# Substitutions in a minibinder directed at VP1009

Target, the UPF0319 protein VP1009 of Vibrio parahaemolyticus serotype O3:K6: DTTHKTDVSVTLSTAQGVQVLFVNGVSTDELSTPYTLIDGSNQVVIKVNKAIGRGDKRTQVYSAPYILGFSSGAGELYIDAPSFRDKRQADKLFEKDTMDWKVSINDKSIDYSQYKMPGKKGAFPYSNLDEQLAEYNELNGVYFSNGKRVELSELQATGTAKETHRVNSPLTKAKIAYLEMTDEERQLFMKWVSQQ

Starting minibinder, 71 residues: SPEYFDDEEFEALARNLARLAPATPATKERAFDKLMNARGPGGGPQFRGWDDYARYFLREYAKYLRRKRRR

The predicted pose of the binder on its target:
């Protein structure tokens, strides 16, 4: 029996060539389309991943992933990327720190924050993207439980630390543990930290 | 950067390819998708799936081994 339900429906869709990698801390490997957002603050990770050219000259272009943050209400949230005709134009766009993402809900543009993920060195700089996202989230005070952004105190209160999403960093887990300590344990812990 | 693979990365990818050789087709395709999603700017050749990638990688790895032996 599930009688309690919000009547606000927010779905995420994207233009061809815009790939969604995470929705509110959950990898899209674990999700089915259409992706569902919450009414309120959302975080998504997206990138351009598009084939260009014809025949033997066909090639795939990829941008870095970007973390987008925005507030949304009911309706369809839509994300598109700037246009480009060839690899040279795409590469020039992708080298910039920002991408001119076109984000709208019900055809009205909305404000958003963006962060271009730097990646690690090598041919597959985003092979550990969940770890990189966890670091970003800790530095920016972003915490998730069950695909919903929460405050750190909500994680402690619900005991969700044991069910921690991979996008919560070890530092976040340590903060929760510290808050659960007694005063005596905190003193011992801080003494141990000072000796490291 | 004009180079997509350094020596350490070539060896790691070769080990991964060997590890996945006996895996099911579904496991291989999930690994392929994750690998393609890890690409950055500059991209690379388009592949139809794991087998296509594996053939390409083995060709490039053979070139790498020949270069390494000539040092």
């Amino acid at each position: 029996d599930t009688t309690h339900k919000t009547d606000v429906s927010v779905t995420l869709s994207t233009a061809q060539g815009v790939q969604v990698l995470f929705v509110n801390g959950v990898s899209t490997d674990e999700l089915s389309t259409p992706y569902t957002l919450i009414d309120g603050s959302n975080q998504v990770v997206i990138k351009v991943n598009k084939a260009i050219g014809r025949g033997d000259k066909r090639t795939q272009v990829y941008s870095a992933p970007y973390i987008l943050g925005f507030s949304s209400g009911a309706g369809e949230l839509y994300i598109d990327a700037p246009s480009f005709r060839d690899k040279r134009q795409a590469d020039k766009l992708f080298e910039k720190d920002t991408m001119d993402w076109k984000v709208s809900i019900n055809d009205k543009s909305i404000d958003y924050s963006q962060y271009k993920m730097p990646g690690k060195k090598g041919a597959f700089p985003y092979s550990n993207l969940d770890e990189q996202l966890a670091e970003y989230n800790e530095l920016n005070g972003v915490y998730f439980s069950n695909g919903k952004r929460v405050e750190l105190s909500e994680l402690q209160a619900t005991g969700t630390a044991k069910e921690t999403h991979r996008v919560n960093s070890p530092l976040t887990k340590a903060k929760i543990a510290y808050l659960e300590m007694t005063d005596e344990e905190r003193q011992l812990f801080m003494k141990w930290v000072s000796q490291q | 950067s004009p180079e997509y693979f350094d020596d350490e990365e070539f060896e790691a990818l070769a080990r991964n390819l060997a590890r996945l050789a006996p895996a099911t087709p579904a496991t291989k395709e999930r690994a392929f998708d994750k690998l393609m999603n890890a690409r950055g700017p500059g991209g690379g050749p388009q592949f139809r799936g794991w087998d296509d990638y594996a053939r390409y990688f083995l060709r490039e790895y053979a070139k790498y081994l020949r270069r390494k032996r000539r040092r």

The site includes a target loop running from Lys121 to Ser127 and nearby strands carrying Gln19, Lys47 and Tyr62. In the starting design, binder Phe5, Leu13, Leu35, Ala38 and Arg39 gather around target Phe124. Binder Glu9 hydrogen bonds to the backbone of that loop, while binder Asn37 reaches the strands.

All structures, and all gains, losses and ties in binding, are computed estimates rather than measurements. Each step modifies the template, meaning the best design so far.

## 1. Y4F and G43P

As long as Y4F and G43P are included together, the binder is predicted to track the template closely. Both lie in binder loops. Tyr4 forms a backbone hydrogen bond with target Ala123, whereas Phe4 only grazes Gly122 and Ala123. Position 43 has no lasting contact as either glycine or proline. Binder Glu9 loses its bonds to the target loop, but new contacts, including those of binder Met36 with target Lys47 and Tyr62, may compensate. The starting design remains the template.

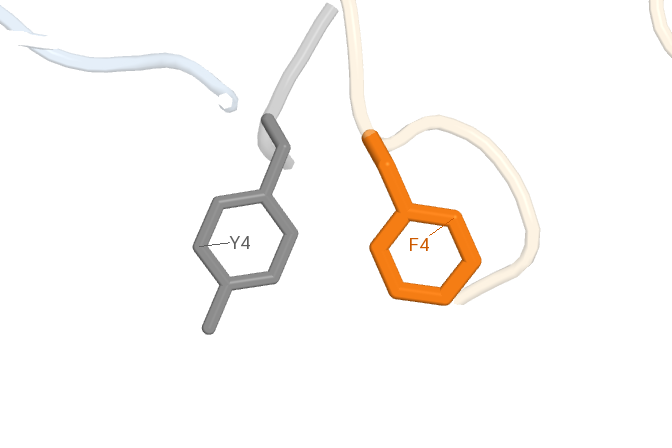
Y4F, with the old binder laid onto the new pose, the old side chain gray and the new one orange; target residues, blue in close-ups, are too distant to appear here. Throughout, dashed lines are the polar contacts of just the one model drawn; the text follows the consensus of the predictions, so the two can differ.

## 2. G40N and G43R

For G40N with G43R, predicted binding probably goes down. In the binder loop, Gly40 brushes target Tyr62, Pro125 and Tyr126, and Gly43 has no steady partner. The variant cannot be placed reliably, so its contacts offer no explanation. Glycine allows backbone angles that other residues disfavor, which may matter in this loop. Neither substitution is kept.

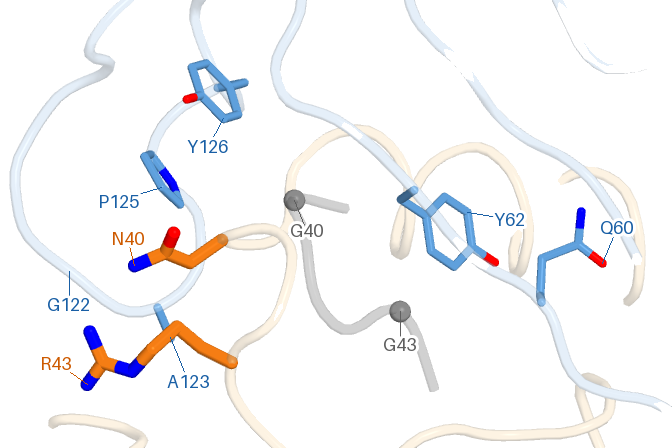
G40N and G43R, with target Gln60, Tyr62, Gly122, Ala123, Pro125 and Tyr126.

## 3. N37R and Q46T

Against the target, the N37R and Q46T variant is predicted to perform far better than the template. On binder helix 2, Asn37 hydrogen bonds to target Gln19 and, through its own backbone, to Lys47. Arg37 keeps the latter bond and reaches farther across the target, lying against Leu21 and bonding to its backbone and to Ser27 and Thr28.

In the binder loop, Gln46 scarcely meets target Gln60, whereas Thr46 rests on Thr59 and Gln60 and bonds to the Gln60 backbone. Both the long, donor-rich arginine and the compact threonine plausibly contribute, but their shares cannot be separated. This variant becomes the template.

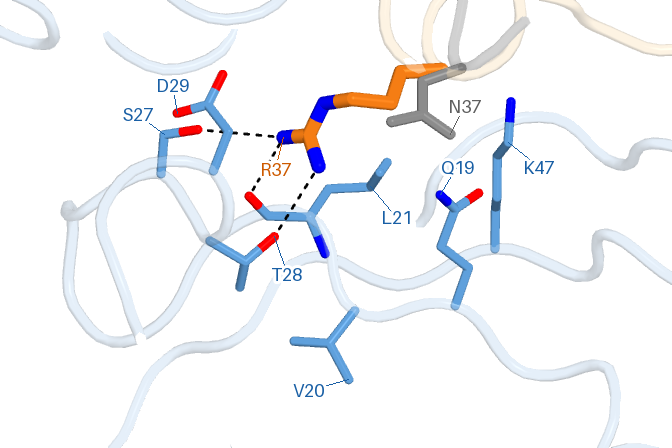
N37R, with target Gln19, Val20, Leu21, Ser27, Thr28, Asp29 and Lys47.

## 4. L35Y and A38Q

In models of the complex, the L35Y and A38Q variant binds far less favorably than the template. Binder Leu35 and Ala38, both on helix 2, contact target Phe124. Ala38 also fits against target Tyr126 and Ser127 and shares a backbone hydrogen bond with Tyr126. No dependable binding mode emerges for the variant, suggesting that one or both larger side chains crowd this close approach. The template is unchanged.

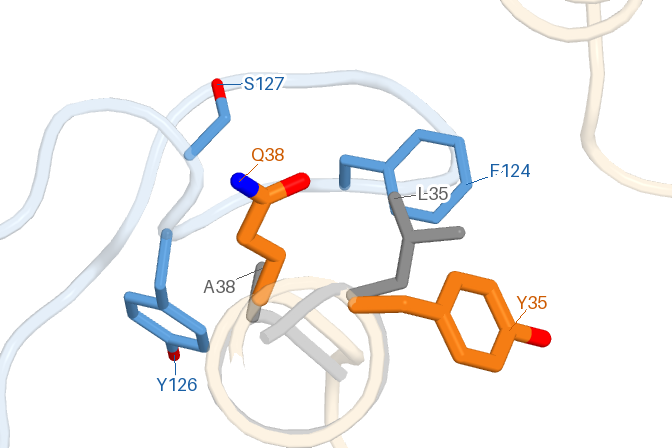
L35Y and A38Q, with target Phe124, Tyr126 and Ser127.

## 5. Y4S and E9F

With the template as the baseline, Y4S with E9F lowers predicted affinity. Binder Ser4 gives up the packing and backbone bond that Tyr4 makes with target Ala123. On binder helix 1, Phe9 lies against target Ala123 and Phe124, but its ring cannot accept hydrogen bonds from their backbone as glutamate does. The binder shifts, and its Leu13 and Met36 leave target Phe124. New bonds to target Thr59 and Tyr62 apparently fail to compensate, and the pair is dropped.

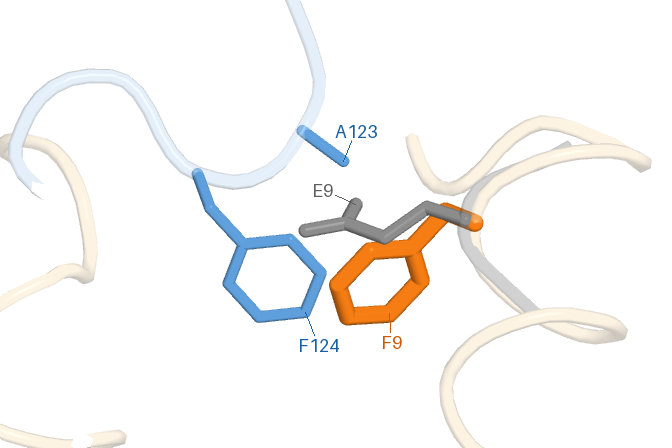
E9F, with target Ala123 and Phe124 and the old binder laid onto the new pose.

## 6. A38G

In this binder, A38G reduces computed binding. Binder Gly38 retains the backbone bond to target Tyr126 but loses alanine's packing against Phe124, Tyr126 and Ser127. Because the substitution is made alone, it suggests that a single methyl group usefully fills this space, although glycine may also loosen helix 2. The template keeps Ala38.

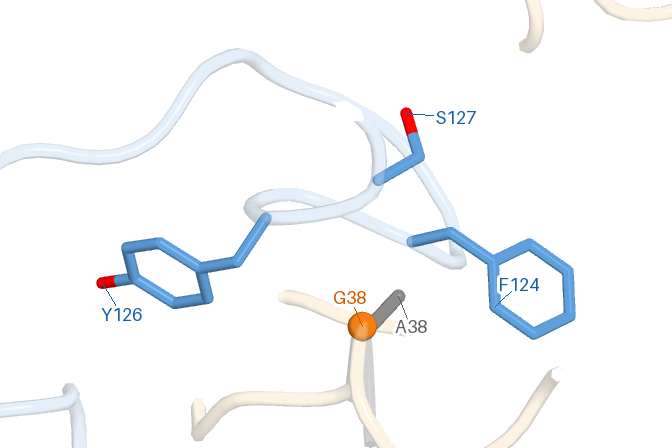
A38G, with target Phe124, Tyr126 and Ser127.

## 7. M36Q and R39N

With M36Q and R39N included, the binder is expected to fall far short of the template. Binder Met36, on helix 2, touches target Phe124. Binder Arg39, in the following loop, lies against target Tyr62 and Phe124 while its backbone bonds to Lys47. The variant's placement is uncertain. Short polar amides probably cover these aromatic rings less well, though neither substitution is tested alone. Both are discarded.

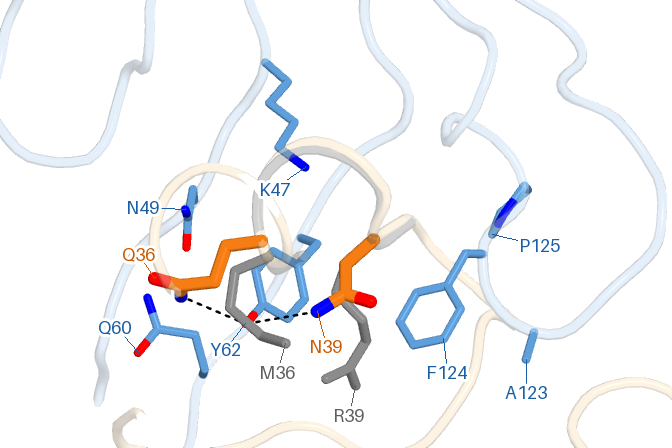
M36Q and R39N, with target residues including Lys47, Tyr62 and Phe124.

## 8. L35F and R39N

For L35F with R39N, predicted binding goes down sharply. Binder Leu35 and Arg39 both contact target Phe124 in the template, and their replacement leaves no trustworthy model of the complex. The recurrence of R39N in a large loss casts suspicion on asparagine, but a rigid ring at binder position 35 could also be disruptive. The template stands.

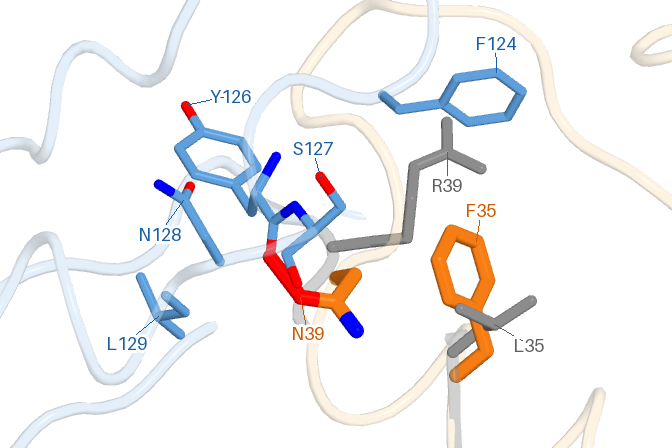
L35F and R39N, with target Phe124 and Tyr126 to Leu129 and the old binder laid onto the new pose.

## 9. R37D and G40M

Against the target, the R37D and G40M variant is predicted to perform worse than the template. Binder Asp37 bonds to target Gln19 and Lys47 much as asparagine does, forfeiting arginine's contacts with Leu21, Ser27 and Thr28. Binder Met40 gains packing on target Pro125 and a backbone bond with Ala123. The pose moves, pairing binder Lys34 with target Asp29 but separating binder Met36 from target Phe124. Losing arginine's reach is a plausible cause, as is replacing the loop glycine. Neither change is retained.

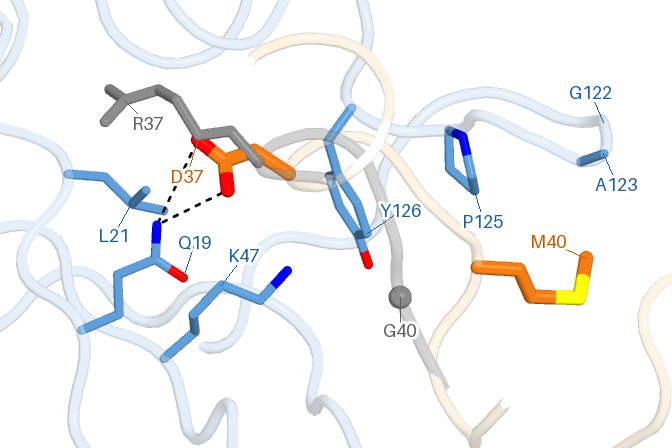
R37D and G40M, with target residues including Gln19, Leu21, Lys47, Ala123 and Pro125.

## 10. E9Y and A38Y

In the modelled complex, the E9Y and A38Y variant binds much less favorably than the template. The binder loses the Glu9 carboxylate that bonds to the backbone of target Ala123 and Phe124, and acquires a large ring where Ala38 nestles against the same loop. The new contacts cannot be assigned with confidence, but lost hydrogen bonds and crowding would agree with steps 5 and 4, respectively. The variant is set aside.

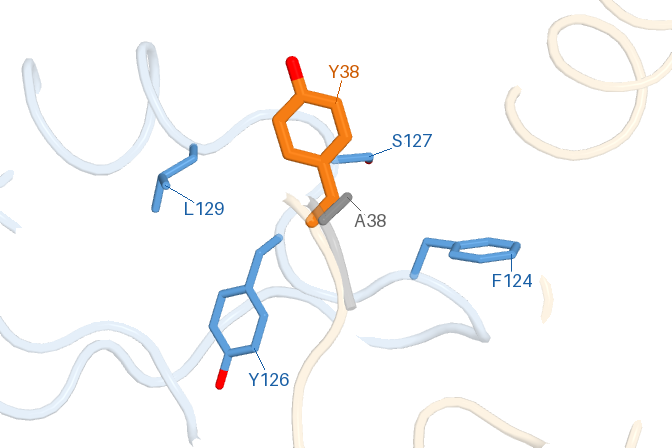
A38Y, with target Phe124, Tyr126, Ser127 and Leu129.

## 11. M36K and R48W

Relative to the template, M36K with R48W greatly lowers predicted affinity. Binder Met36 offers a nonpolar surface to target Phe124, while the binder's loop residue Arg48 only skims target Asp56. The variant has no well-defined position on the target. A charge beside the phenyl ring may be costly, but an effect of tryptophan cannot be excluded. Neither is carried forward.

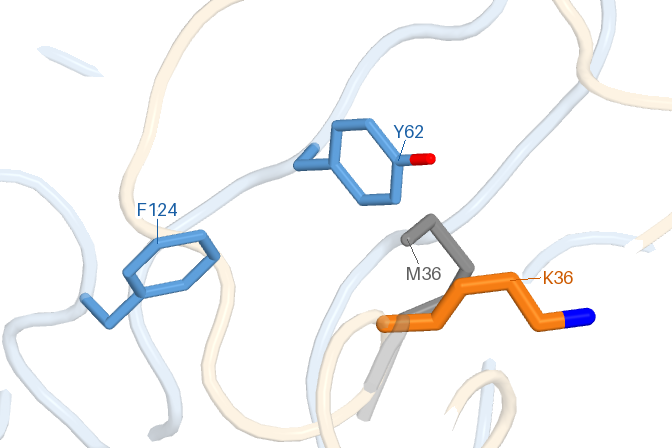
M36K, with target Tyr62 and Phe124.

## 12. Y53F

In this binder, Y53F strongly boosts predicted binding. Position 53, on binder helix 3, contacts target Phe124 with either ring, and binder Glu9 now also fits against target Gly122 and Ala123. These modest differences do not fully explain the size of the gain. Removing the hydroxyl may avoid burying a polar group in a hydrophobic cluster. Y53F joins N37R and Q46T in the template.

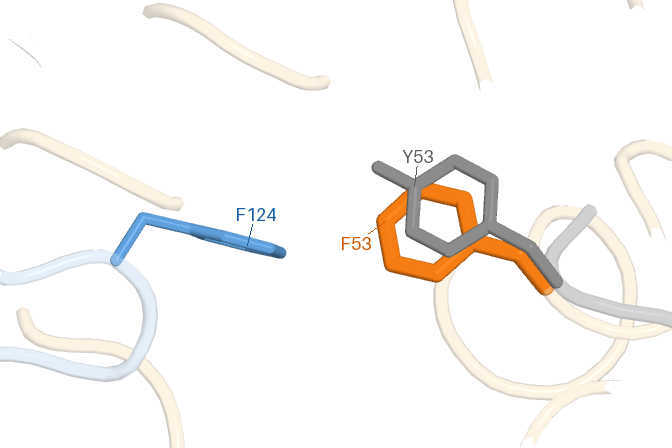
Y53F, with target Phe124.

## 13. D6S and R39Y

As long as it carries both D6S and R39Y, the binder is expected to underperform the template by a wide margin. Binder loop position 6 stays at the fringe of target Gly122, and Tyr39 preserves arginine's contacts with target Lys47, Tyr62 and Phe124. However, binder Arg37 loses its bonds to target Ser27 and Lys47 and its packing against Asp29. The harm may therefore be indirect, outweighing new contacts along the target loop. The pair is not adopted.

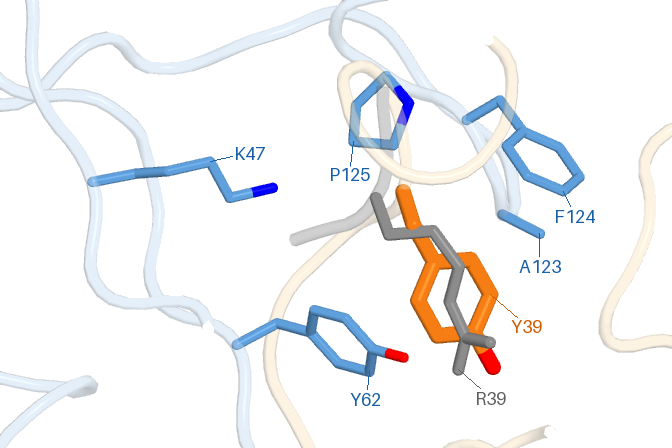
R39Y, with target Lys47, Tyr62, Ala123, Phe124 and Pro125.

## 14. M36W

With M36W, computed binding drops steeply. Binder Trp36 settles on target Gln60 and Tyr62 instead of Phe124. Binder Glu9 and Arg37 also lose their bonds to the backbones of target Phe124 and Leu21, respectively. The bulky indole seems unable to fit where flexible methionine does, unsettling other parts of the interface. Met36 stays in the template.

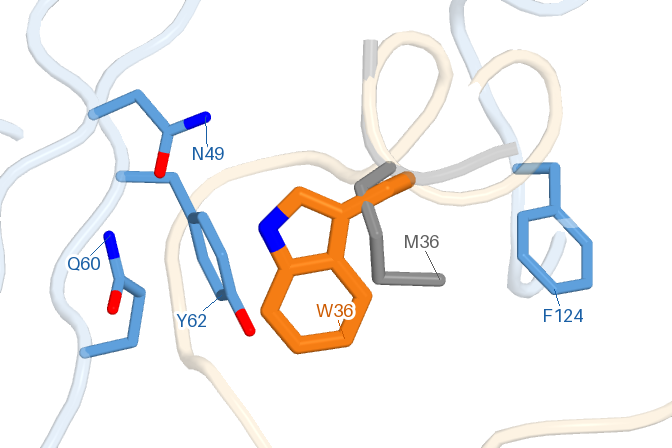
M36W, with target Asn49, Gln60, Tyr62 and Phe124.

## 15. D6T

Against the target, the D6T variant is predicted to perform better than the template. Asp6, in the binder's N-terminal loop, makes only glancing contact with target Lys121 and Gly122, whereas Thr6 rests against Lys121. Threonine's methyl group may suit the hydrocarbon portion of the lysine side chain. D6T is retained.

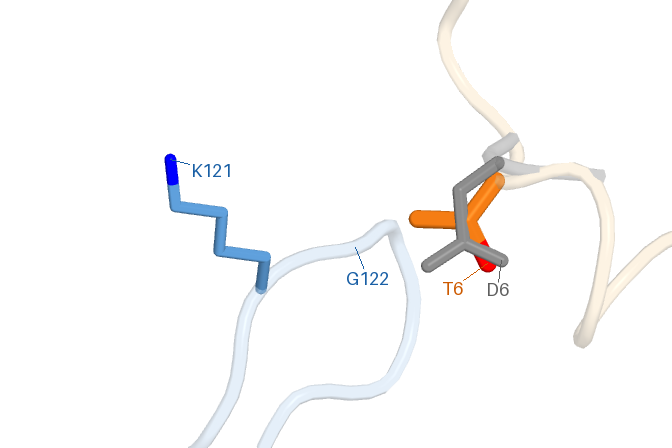
D6T, with target Lys121 and Gly122.

## The resulting design and the target's preferences

The best design of the series carries D6T, N37R, Q46T and Y53F. It is predicted to bind far better than the starting design, with a confidently modelled interface.

Final sequence: SPEYFTDEEFEALARNLARLAPATPATKERAFDKLMRARGPGGGPTFRGWDDFARYFLREYAKYLRRKRRR

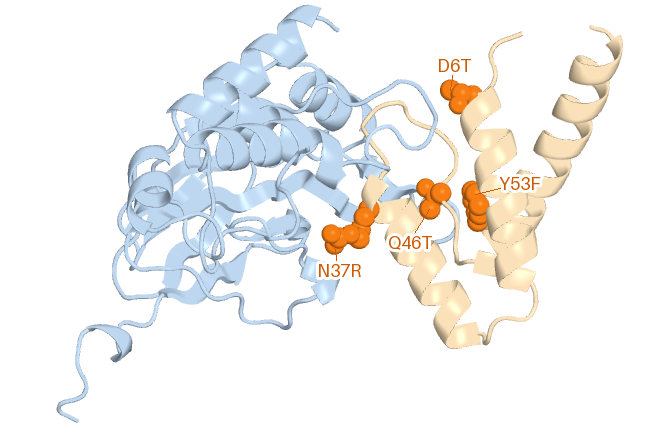
The whole final complex, with the target pale blue, the binder pale orange and side chains that differ from the start as orange spheres.

The predictions favor a largely nonpolar enclosure for target Phe124, built from binder Phe5, Leu13, Leu35, Met36, Ala38 and Phe53, with Arg39 spanning to target Tyr62. Single substitutions in the binder support alanine over glycine at 38, methionine over tryptophan at 36, and phenylalanine over tyrosine at 53.

Around this center, they favor binder Thr6 against target Lys121. On the evidence of paired changes, they also favor a hydrogen-bond acceptor, Glu9, facing the target loop backbone, and a compact Thr46 against target Thr59 and Gln60. Binder position 37 appears to need a long, positive side chain: in the final model, Arg37 reaches target Leu21, Ser27 and Thr28 and forms a salt bridge with Asp29.

The predictions disfavor binders with aromatic rings at 9, 35 or 39, larger residues at 38, glutamine or lysine at 36, aspartate at 37, asparagine at 39, or replacement of Gly40. These cautions all come from double substitutions, so the cost of each individual change remains uncertain.